Side-chain choices in a minibinder against a GntR family regulator

The target is a GntR family transcriptional regulator from Bacillota, or possibly one domain of it. Its site combines hydrophobic and charged residues on helices and neighbouring loops.

Target sequence: MELDLAKPIYQQIIDEVKRSVARGDLKPGDKLPSHRELAQKAGVNPNTVQRAYREMEQAELVETLRGQGTFIKDNPRLLREIRTGMAHQALAAFIKEMRSLGFRDEEIRELVEDGLKGTGESVLHEIQETEVSTNEHPGNERETTPRQDGEPL

Starting minibinder, 88 residues: NSYASIPREEIESVWRRVLDAAGRRTGDPALADEAYRELVRAYRRLGDPEEAIRAIRGKYPPEIQAALIAAAEELWGRLLHRILRARR

Folding the sequences together gives this model.
């Protein structure tokens, strides 16, 4: 990685492991790649990967078993805290974006409720589409969706 | 090229989203769209997303350069996700 990123690489590694756990893509007992393997595949210095793994061990997110590797630790309280924290970050970013587009709180509630019912099933979407076109919403609405990774990007 | 495991369409979709947002934020969607198109062309020629960003970044003002860095960060996060998910 030769680009000058805004976040330290070791922190980005930690954050992606946390996201993977929150999504359920990594579960307690799952094995992480070795320092060398991750460094090679991600194009980063092995010492940077080592720092990330050391910090995750200190936070009790992972544990290293001698001769076997590094594994996601069975720490249910921490894993729930990570999932909840990332959900709160995504929610805050979503609400901020909706307010910047002029949506009122009640309208935001309706959007969320309709979204939870499933895309394409709500009669309210057709009515709101008419109101949205008359309100001159910005044509590039890609900013309104949080990235799901819990980071500002 | 570390990004060979990520479909090209996914890479270009990440770039489209980040640069469209930058165009709205800066009030210059035409310049952001030009940067996107040039980035895609560079990527298709070079075969490496990071090299493509390096090849075009210097041509653009700081706010577009920052958007290209943000796109690189998001793409790298997706690479990490694939590496971690593919663990055996």
């Amino acid at each position: 990685m030769e680009l000058d990123l805004a976040k330290p690489i070791y922190q980005q590694i930690i954050d992606e492991v946390k996201r993977s756990v929150a999504r359920g893509d990594l579960k307690p007992g799952d094995k992480l790649p070795s320092h060398r393997e991750l460094a090679q595949k991600a194009g980063v210095n092995p010492n940077t990967v080592q720092r990330a793994y050391r910090e995750m061990e200190q936070a009790e997110l992972v544990e290293t078993l001698r001769g076997q590797g590094t594994f996601i630790k069975d720490n249910p309280r921490l894993l729930r805290e990570i999932r909840t924290g990332m959900a709160h970050q995504a929610l805050a970013a979503f609400i901020k974006e909706m307010r910047s587009l002029g949506f009122r709180d009640e309208e935001i509630r309706e959007l969320v409720e309709d979204g939870l019912k499933g895309t394409g099933e709500s009669v309210l979407h057709e009515i709101q589409e008419t109101e949205v076109s008359t309100n001159e919403h910005p044509g590039n609405e890609r900013e309104t969706t949080p990235r799901q990774d819990g980071e500002p990007l | 090229n570390s990004y060979a495991s990520i479909p090209r369409e996914e890479i270009e979709s990440v770039w489209r989203r980040v640069l469209d947002a930058a165009g709205r934020r800066t009030g210059d969607p035409a310049l952001a769209d030009e940067a996107y198109r040039e980035l895609v062309r560079a990527y298709r020629r070079l075969g490496d997303p990071e090299e493509a960003i390096r090849a075009i970044r210097g041509k653009y003002p700081p706010e577009i350069q920052a958007a290209l860095i943000a796109a690189a960060e998001e793409l790298w996060g997706r690479l990490l996700h694939r590496i971690l998910r593919a663990r055996r």

All structures and outcomes here are computed; nothing comes from binding measurements. Each candidate makes substitutions in the baseline, the best binder so far, and replaces it only by ranking higher.

1. Binder Arg87, on helix 4, touches target Pro33 and forms a salt bridge with Glu37, close to the positive Lys41. Does Arg87 to Ser compromise binding? Prediction: It doesn't; it strengthens it. Serine keeps the Pro33 contact, the pose shifts, and binder Arg88 reaches target Asp25, Leu26 and Asp30. These gains and reduced repulsion may outweigh the lost salt bridge. Ser87 joins the baseline.

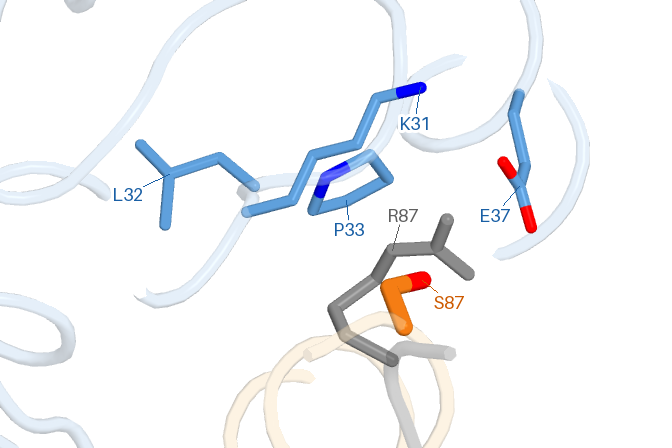
Arg87 to Ser, with the old side chain gray, the new one orange, and target residues, including Pro33 and Glu37, blue. Here and below, any dashes link polar atoms that lie close in one sampled model; a bond that most other predictions lack is treated as absent in the text.

2. Binder Ser2, in a loop, hydrogen-bonds to the backbone of target Lys41. Binder Trp76, on helix 4, contacts target Met1, Ile9, Gln12, Ile13, Ala42 and Val44, with a hydrogen bond to Ala42's backbone. How should Ser2 to Pro with Trp76 to Phe rank? Prediction: Above the baseline. In a shifted pose, Phe76 retains Ile9, Gln12 and Val44, while binder Pro2 and Leu79 meet target Ala42. Nonpolar packing may repay the lost hydrogen bonds, though neither substitution can be credited alone. Both carry forward.

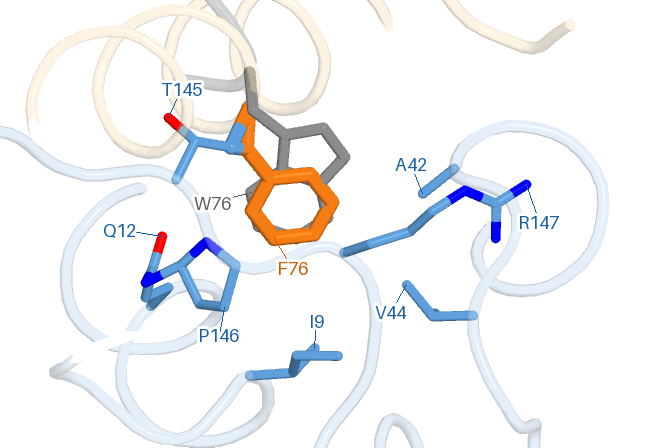
Trp76 to Phe, with target residues including Ile9, Gln12, Ala42 and Val44.

3. Binder Glu50, on helix 3, now forms a salt bridge with target Arg147. What does Glu50 to Ala do to the strength of the complex? Prediction: Nothing notable. Alanine only grazes target Met1, and binder Ile69 picks up target Ala6. The salt bridge appears dispensable.

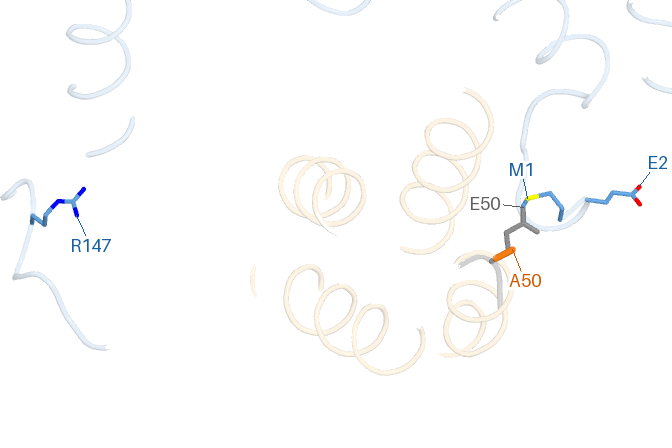
Glu50 to Ala, with target Met1, Glu2 and Arg147.

4. Binder Ile83, on helix 4, sits against target Leu38, Lys41 and Ala42. Does Ile83 to Tyr compromise binding? Prediction: Yes, severely. Tyrosine keeps only Lys41, suggesting that its long, polar-tipped side chain cannot fit where the compact isoleucine does.

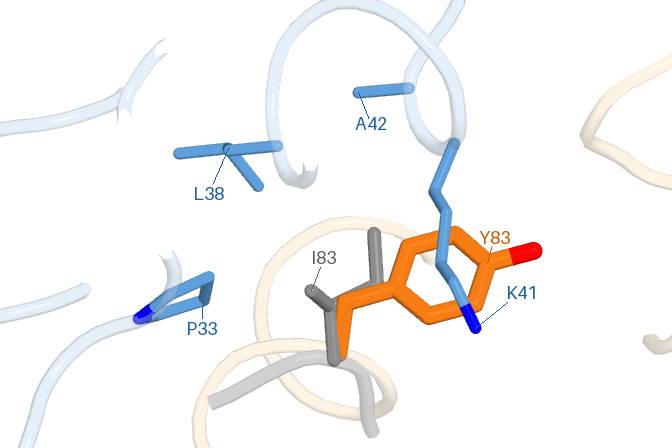
Ile83 to Tyr, with target Pro33, Leu38, Lys41 and Ala42.

5. Binder Arg88, in the terminal loop, rests on target Leu26 and Asp30. Where should Arg88 to Lys rank? Prediction: Level with the baseline. Lysine keeps both contacts, forms a salt bridge with Asp30 and hydrogen-bonds to the backbone of target Asp25. Repulsion from target Lys27 may offset any benefit.

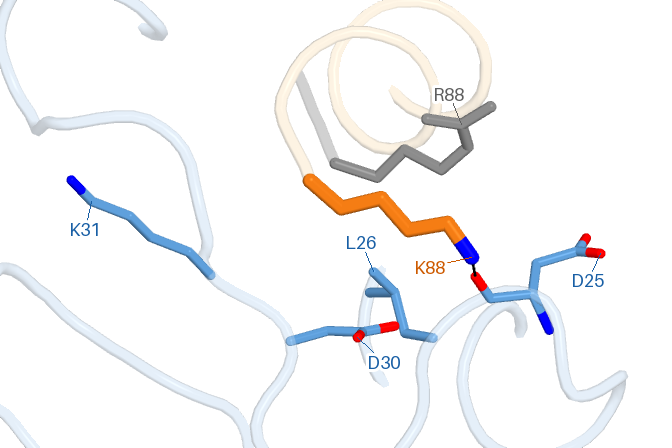
Arg88 to Lys, with target Asp25, Leu26, Asp30 and Lys31.

6. The baseline still has Ile83 against target Leu38, Lys41 and Ala42. What does Ile83 to Trp do to the complex? Prediction: Weakens it. Like tyrosine, tryptophan holds only Lys41, so aromatic bulk seems ill suited here. New contacts elsewhere, from binder Glu50 to target Met1 and Leu3 and from binder Leu80 to target Gln12, may soften the loss.

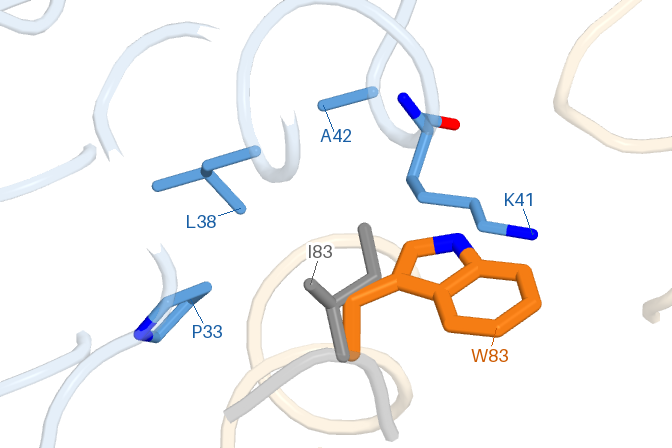
Ile83 to Trp, with target Pro33, Leu38, Lys41 and Ala42.

7. Binder Glu50 pairs with target Arg147. Does reversing its charge, Glu50 to Lys, compromise binding? Prediction: No, modelled binding is intact. The pose adjusts and lysine lies against target Leu3. With acidic, neutral and basic residues ranking alike, charge seems unimportant at this position.

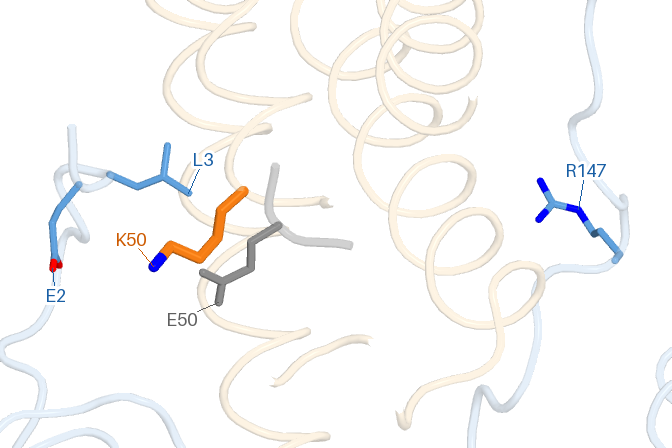
Glu50 to Lys, with target Glu2, Leu3 and Arg147.

8. Binder Arg85, on helix 4, has no consistent contact with the target. How should Arg85 to Leu rank? Prediction: Above the baseline. Leucine merely brushes target Asp25, but its neighbour Leu84 gains target Leu26. The benefit may be indirect, through better seating of the helix end. Leu85 is carried forward.

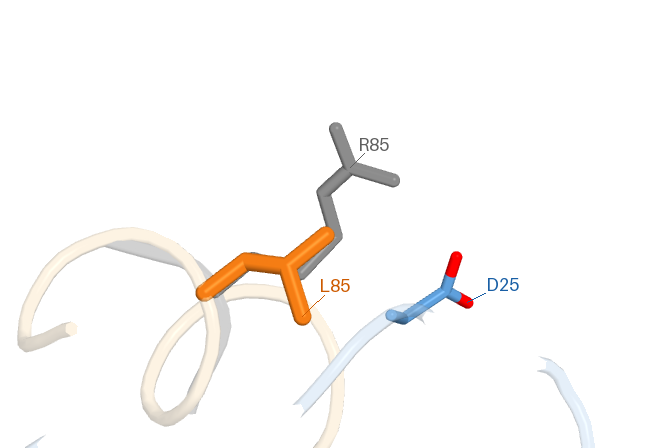
Arg85 to Leu, with target Asp25.

9. Binder Pro2 leans on target Ala42. What does Pro2 to Trp do to the strength of the complex? Prediction: Weakens it. Tryptophan hardly reaches Ala42, and binder Leu79 loses that residue as the pose moves. The large ring probably disturbs local packing, and a new hydrogen bond from binder Glu50 to the backbone of target Glu2 does not compensate.

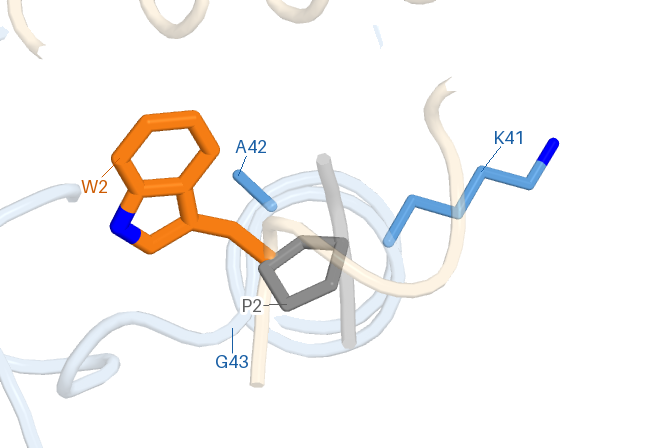
Pro2 to Trp, with target Lys41, Ala42 and Gly43.

10. Binder Leu84, on helix 4, contacts target Glu16, Val17, Leu26 and Pro33. Does Leu84 to Phe compromise binding? Prediction: No, it is expected to stay about the same. In a shifted pose, phenylalanine keeps those partners and adds target Leu32 and Leu38. There seems to be room for a larger hydrophobic group, but the extra contacts bring no clear gain.

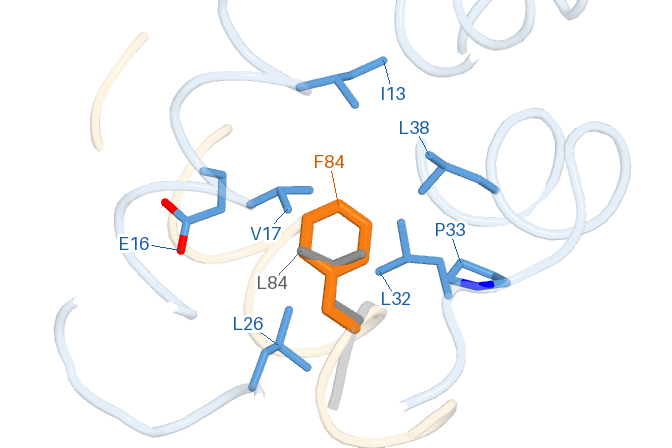
Leu84 to Phe, with target residues including Val17, Leu26, Leu32, Pro33 and Leu38.

11. Binder Leu79, on helix 4, touches target Ala42. Where should Leu79 to Tyr rank? Prediction: Far below the baseline. Tyrosine contacts target Lys41 and Ala42 and hydrogen-bonds to Lys41's backbone, but the pose changes and binder Pro2 loses Ala42. The ring may disrupt a close fit worth more than the new bond.

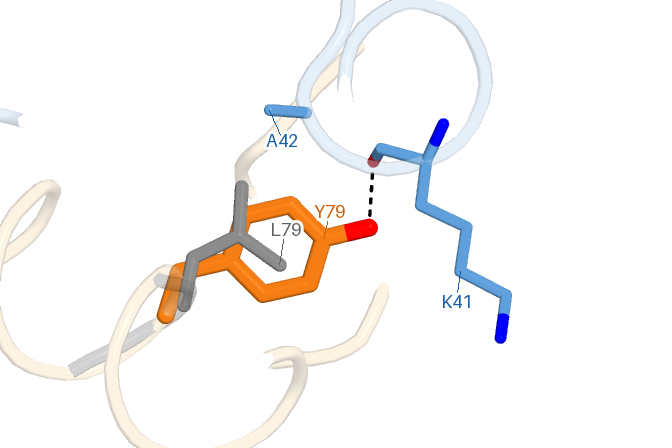
Leu79 to Tyr, with target Lys41 and Ala42.

12. Binder Leu80, on helix 4, lies against target Ile13 and Glu16. What does Leu80 to Ile do to the strength of the complex? Prediction: Nothing notable. Isoleucine keeps only Glu16, while a shift brings binder Phe76 onto target Ile13 and binder Glu73 onto target Lys7. Neighbours apparently make up for the altered branching.

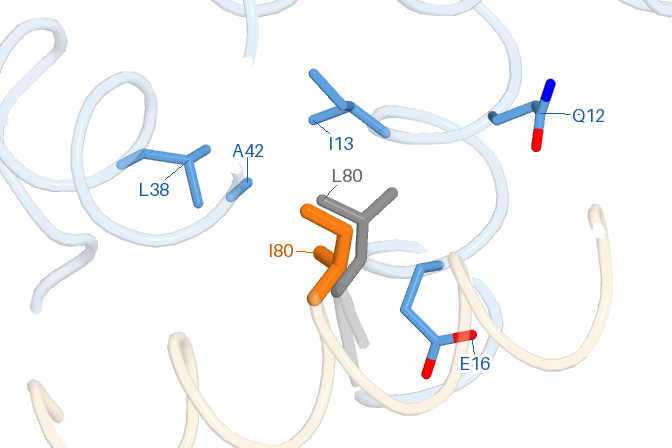
Leu80 to Ile, with target residues including Gln12, Ile13 and Glu16.

13. Binder Phe76 covers target Ile9, Gln12 and Val44, and binder Leu79 covers target Ala42. Does Phe76 to Gln with Leu79 to Gln compromise binding? Prediction: Yes, greatly. Gln76 only skims the surface, Gln79 trades its packing for a hydrogen bond to the backbone of target Lys41, and binder Pro2 loses Ala42. Polar amides probably suit this largely nonpolar patch poorly, though their separate effects are unknown.

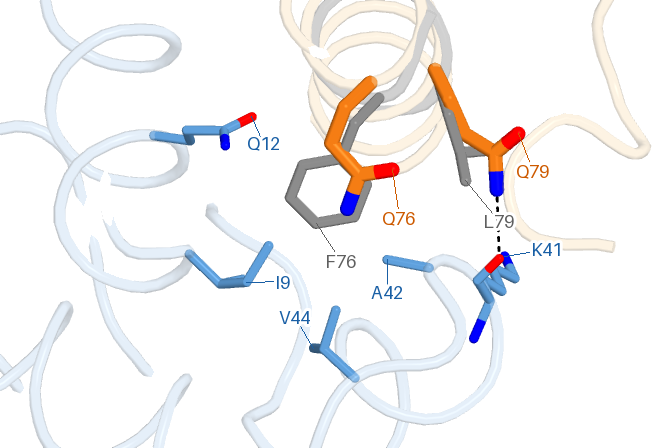
Phe76 to Gln and Leu79 to Gln, with target Ile9, Gln12, Lys41, Ala42 and Val44.

14. On binder helix 4, Ile69 touches target Leu3 and Leu5, and Leu80 touches target Ile13 and Glu16. How should Ile69 to Leu with Leu80 to Phe rank? Prediction: Far below the baseline. Phe80 adds target Gln12, Leu38 and Ala42, but the pose shifts, Leu69 only grazes target Asp4 and Leu5, and binder Phe76 loses Gln12. The ring may displace the helix, or leucine may fit poorly; either could be responsible.

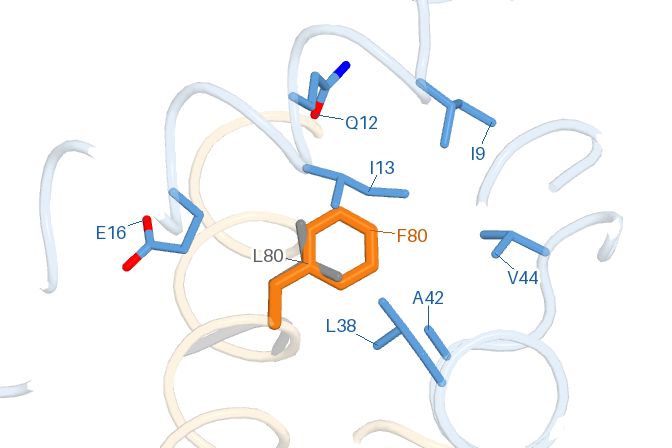
Leu80 to Phe, with target residues including Gln12, Ile13, Glu16, Leu38 and Ala42.

15. Binder Arg57, on helix 3, rests against target Leu3. What does Arg57 to Val do to the strength of the complex? Prediction: Nothing notable. The pose moves and the shorter valine finds no lasting partner, suggesting that this contact contributes little.

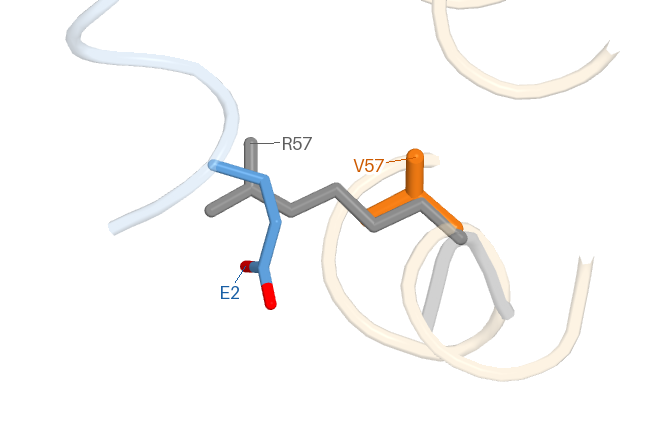
Arg57 to Val near target Glu2, with the old binder laid onto the new pose.

16. Binder Leu84 sits among target Glu16, Val17, Leu26 and Pro33. Does Leu84 to His compromise binding? Prediction: Yes, severely. No reliable arrangement of the complex emerges, so contacts cannot explain the result. Since phenylalanine is tolerated, histidine's polarity is a likelier cause than its size.

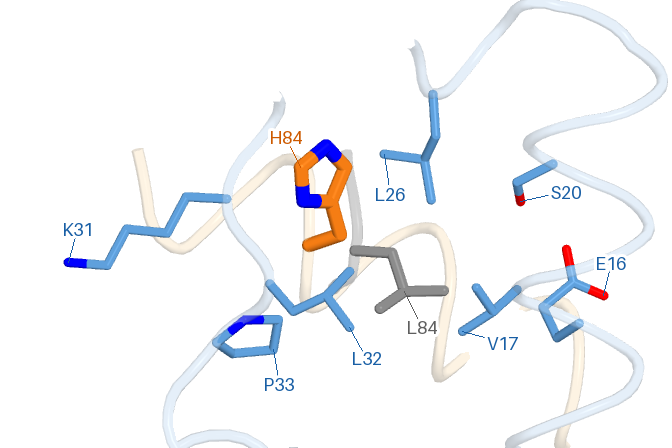
Leu84 to His laid onto the earlier design's pose, with target residues including Glu16, Val17, Leu26 and Pro33.

17. Binder Lys59, on helix 3, makes no persistent target contact. Where should Lys59 to Arg rank? Prediction: Level with the baseline. Arginine makes none either, although the pose shifts and binder Leu85 settles against target Asp25. Keeping the same charge away from the interface plausibly changes little.

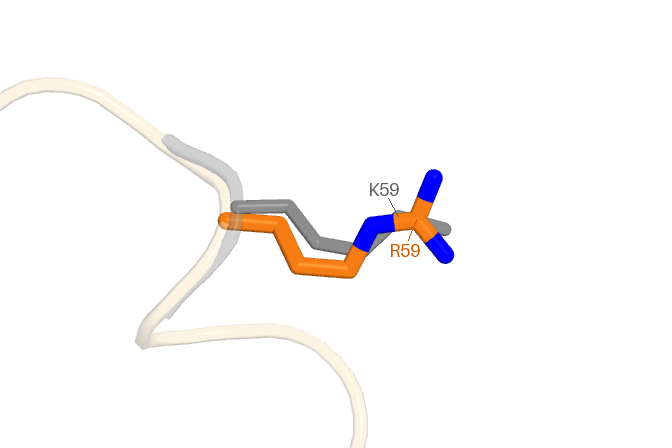
Lys59 to Arg, with the old binder laid onto the new pose and no target residue near enough to draw.

The best design overall is candidate 8, which carries Ser2 to Pro, Trp76 to Phe, Arg85 to Leu and Arg87 to Ser. It is predicted to rank far above the start, and its interface is modelled with confidence.

Final sequence: NPYASIPREEIESVWRRVLDAAGRRTGDPALADEAYRELVRAYRRLGDPEEAIRAIRGKYPPEIQAALIAAAEELFGRLLHRILLASR

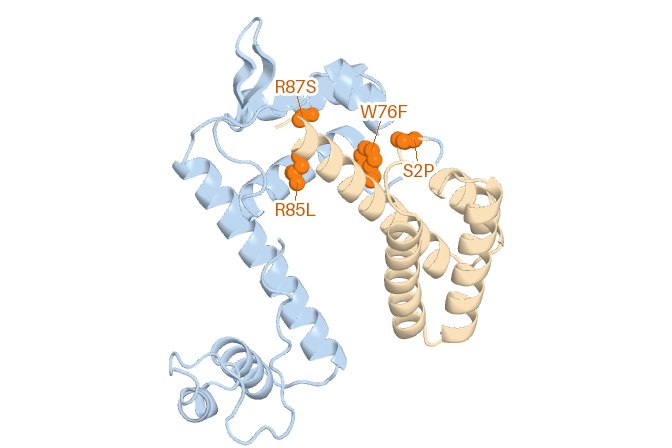
The final complex, with the target pale blue, the binder pale orange, and side chains that differ from the start as orange spheres.

The predictions favor an interface carried by a hydrophobic face on binder helix 4. Phe76 covers target Ile9 and Val44, while Leu79, joined by the loop's Pro2, meets target Ala42. Position 80 accepts leucine or isoleucine. Position 83 prefers isoleucine to large aromatics against target Leu38 and Ala42, whereas position 84 takes leucine or phenylalanine beside target Val17, Leu26 and Pro33.

Around this core, the predictions favor leucine at binder position 85 and serine at 87 over arginine, accept arginine or lysine at 88, and show little preference among the residues tried at 50, 57 and 59. Binder Ile69 rests on target Leu3 and Leu5, binder Glu73 hydrogen-bonds to the backbone of target Lys7, and binder His81 to target Arg23 and Asp25, though none of these three is varied alone. The substitutions to avoid are bulky aromatics at 2, 79 and 83, histidine at 84, paired glutamines at 76 and 79, and Leu69 combined with Phe80.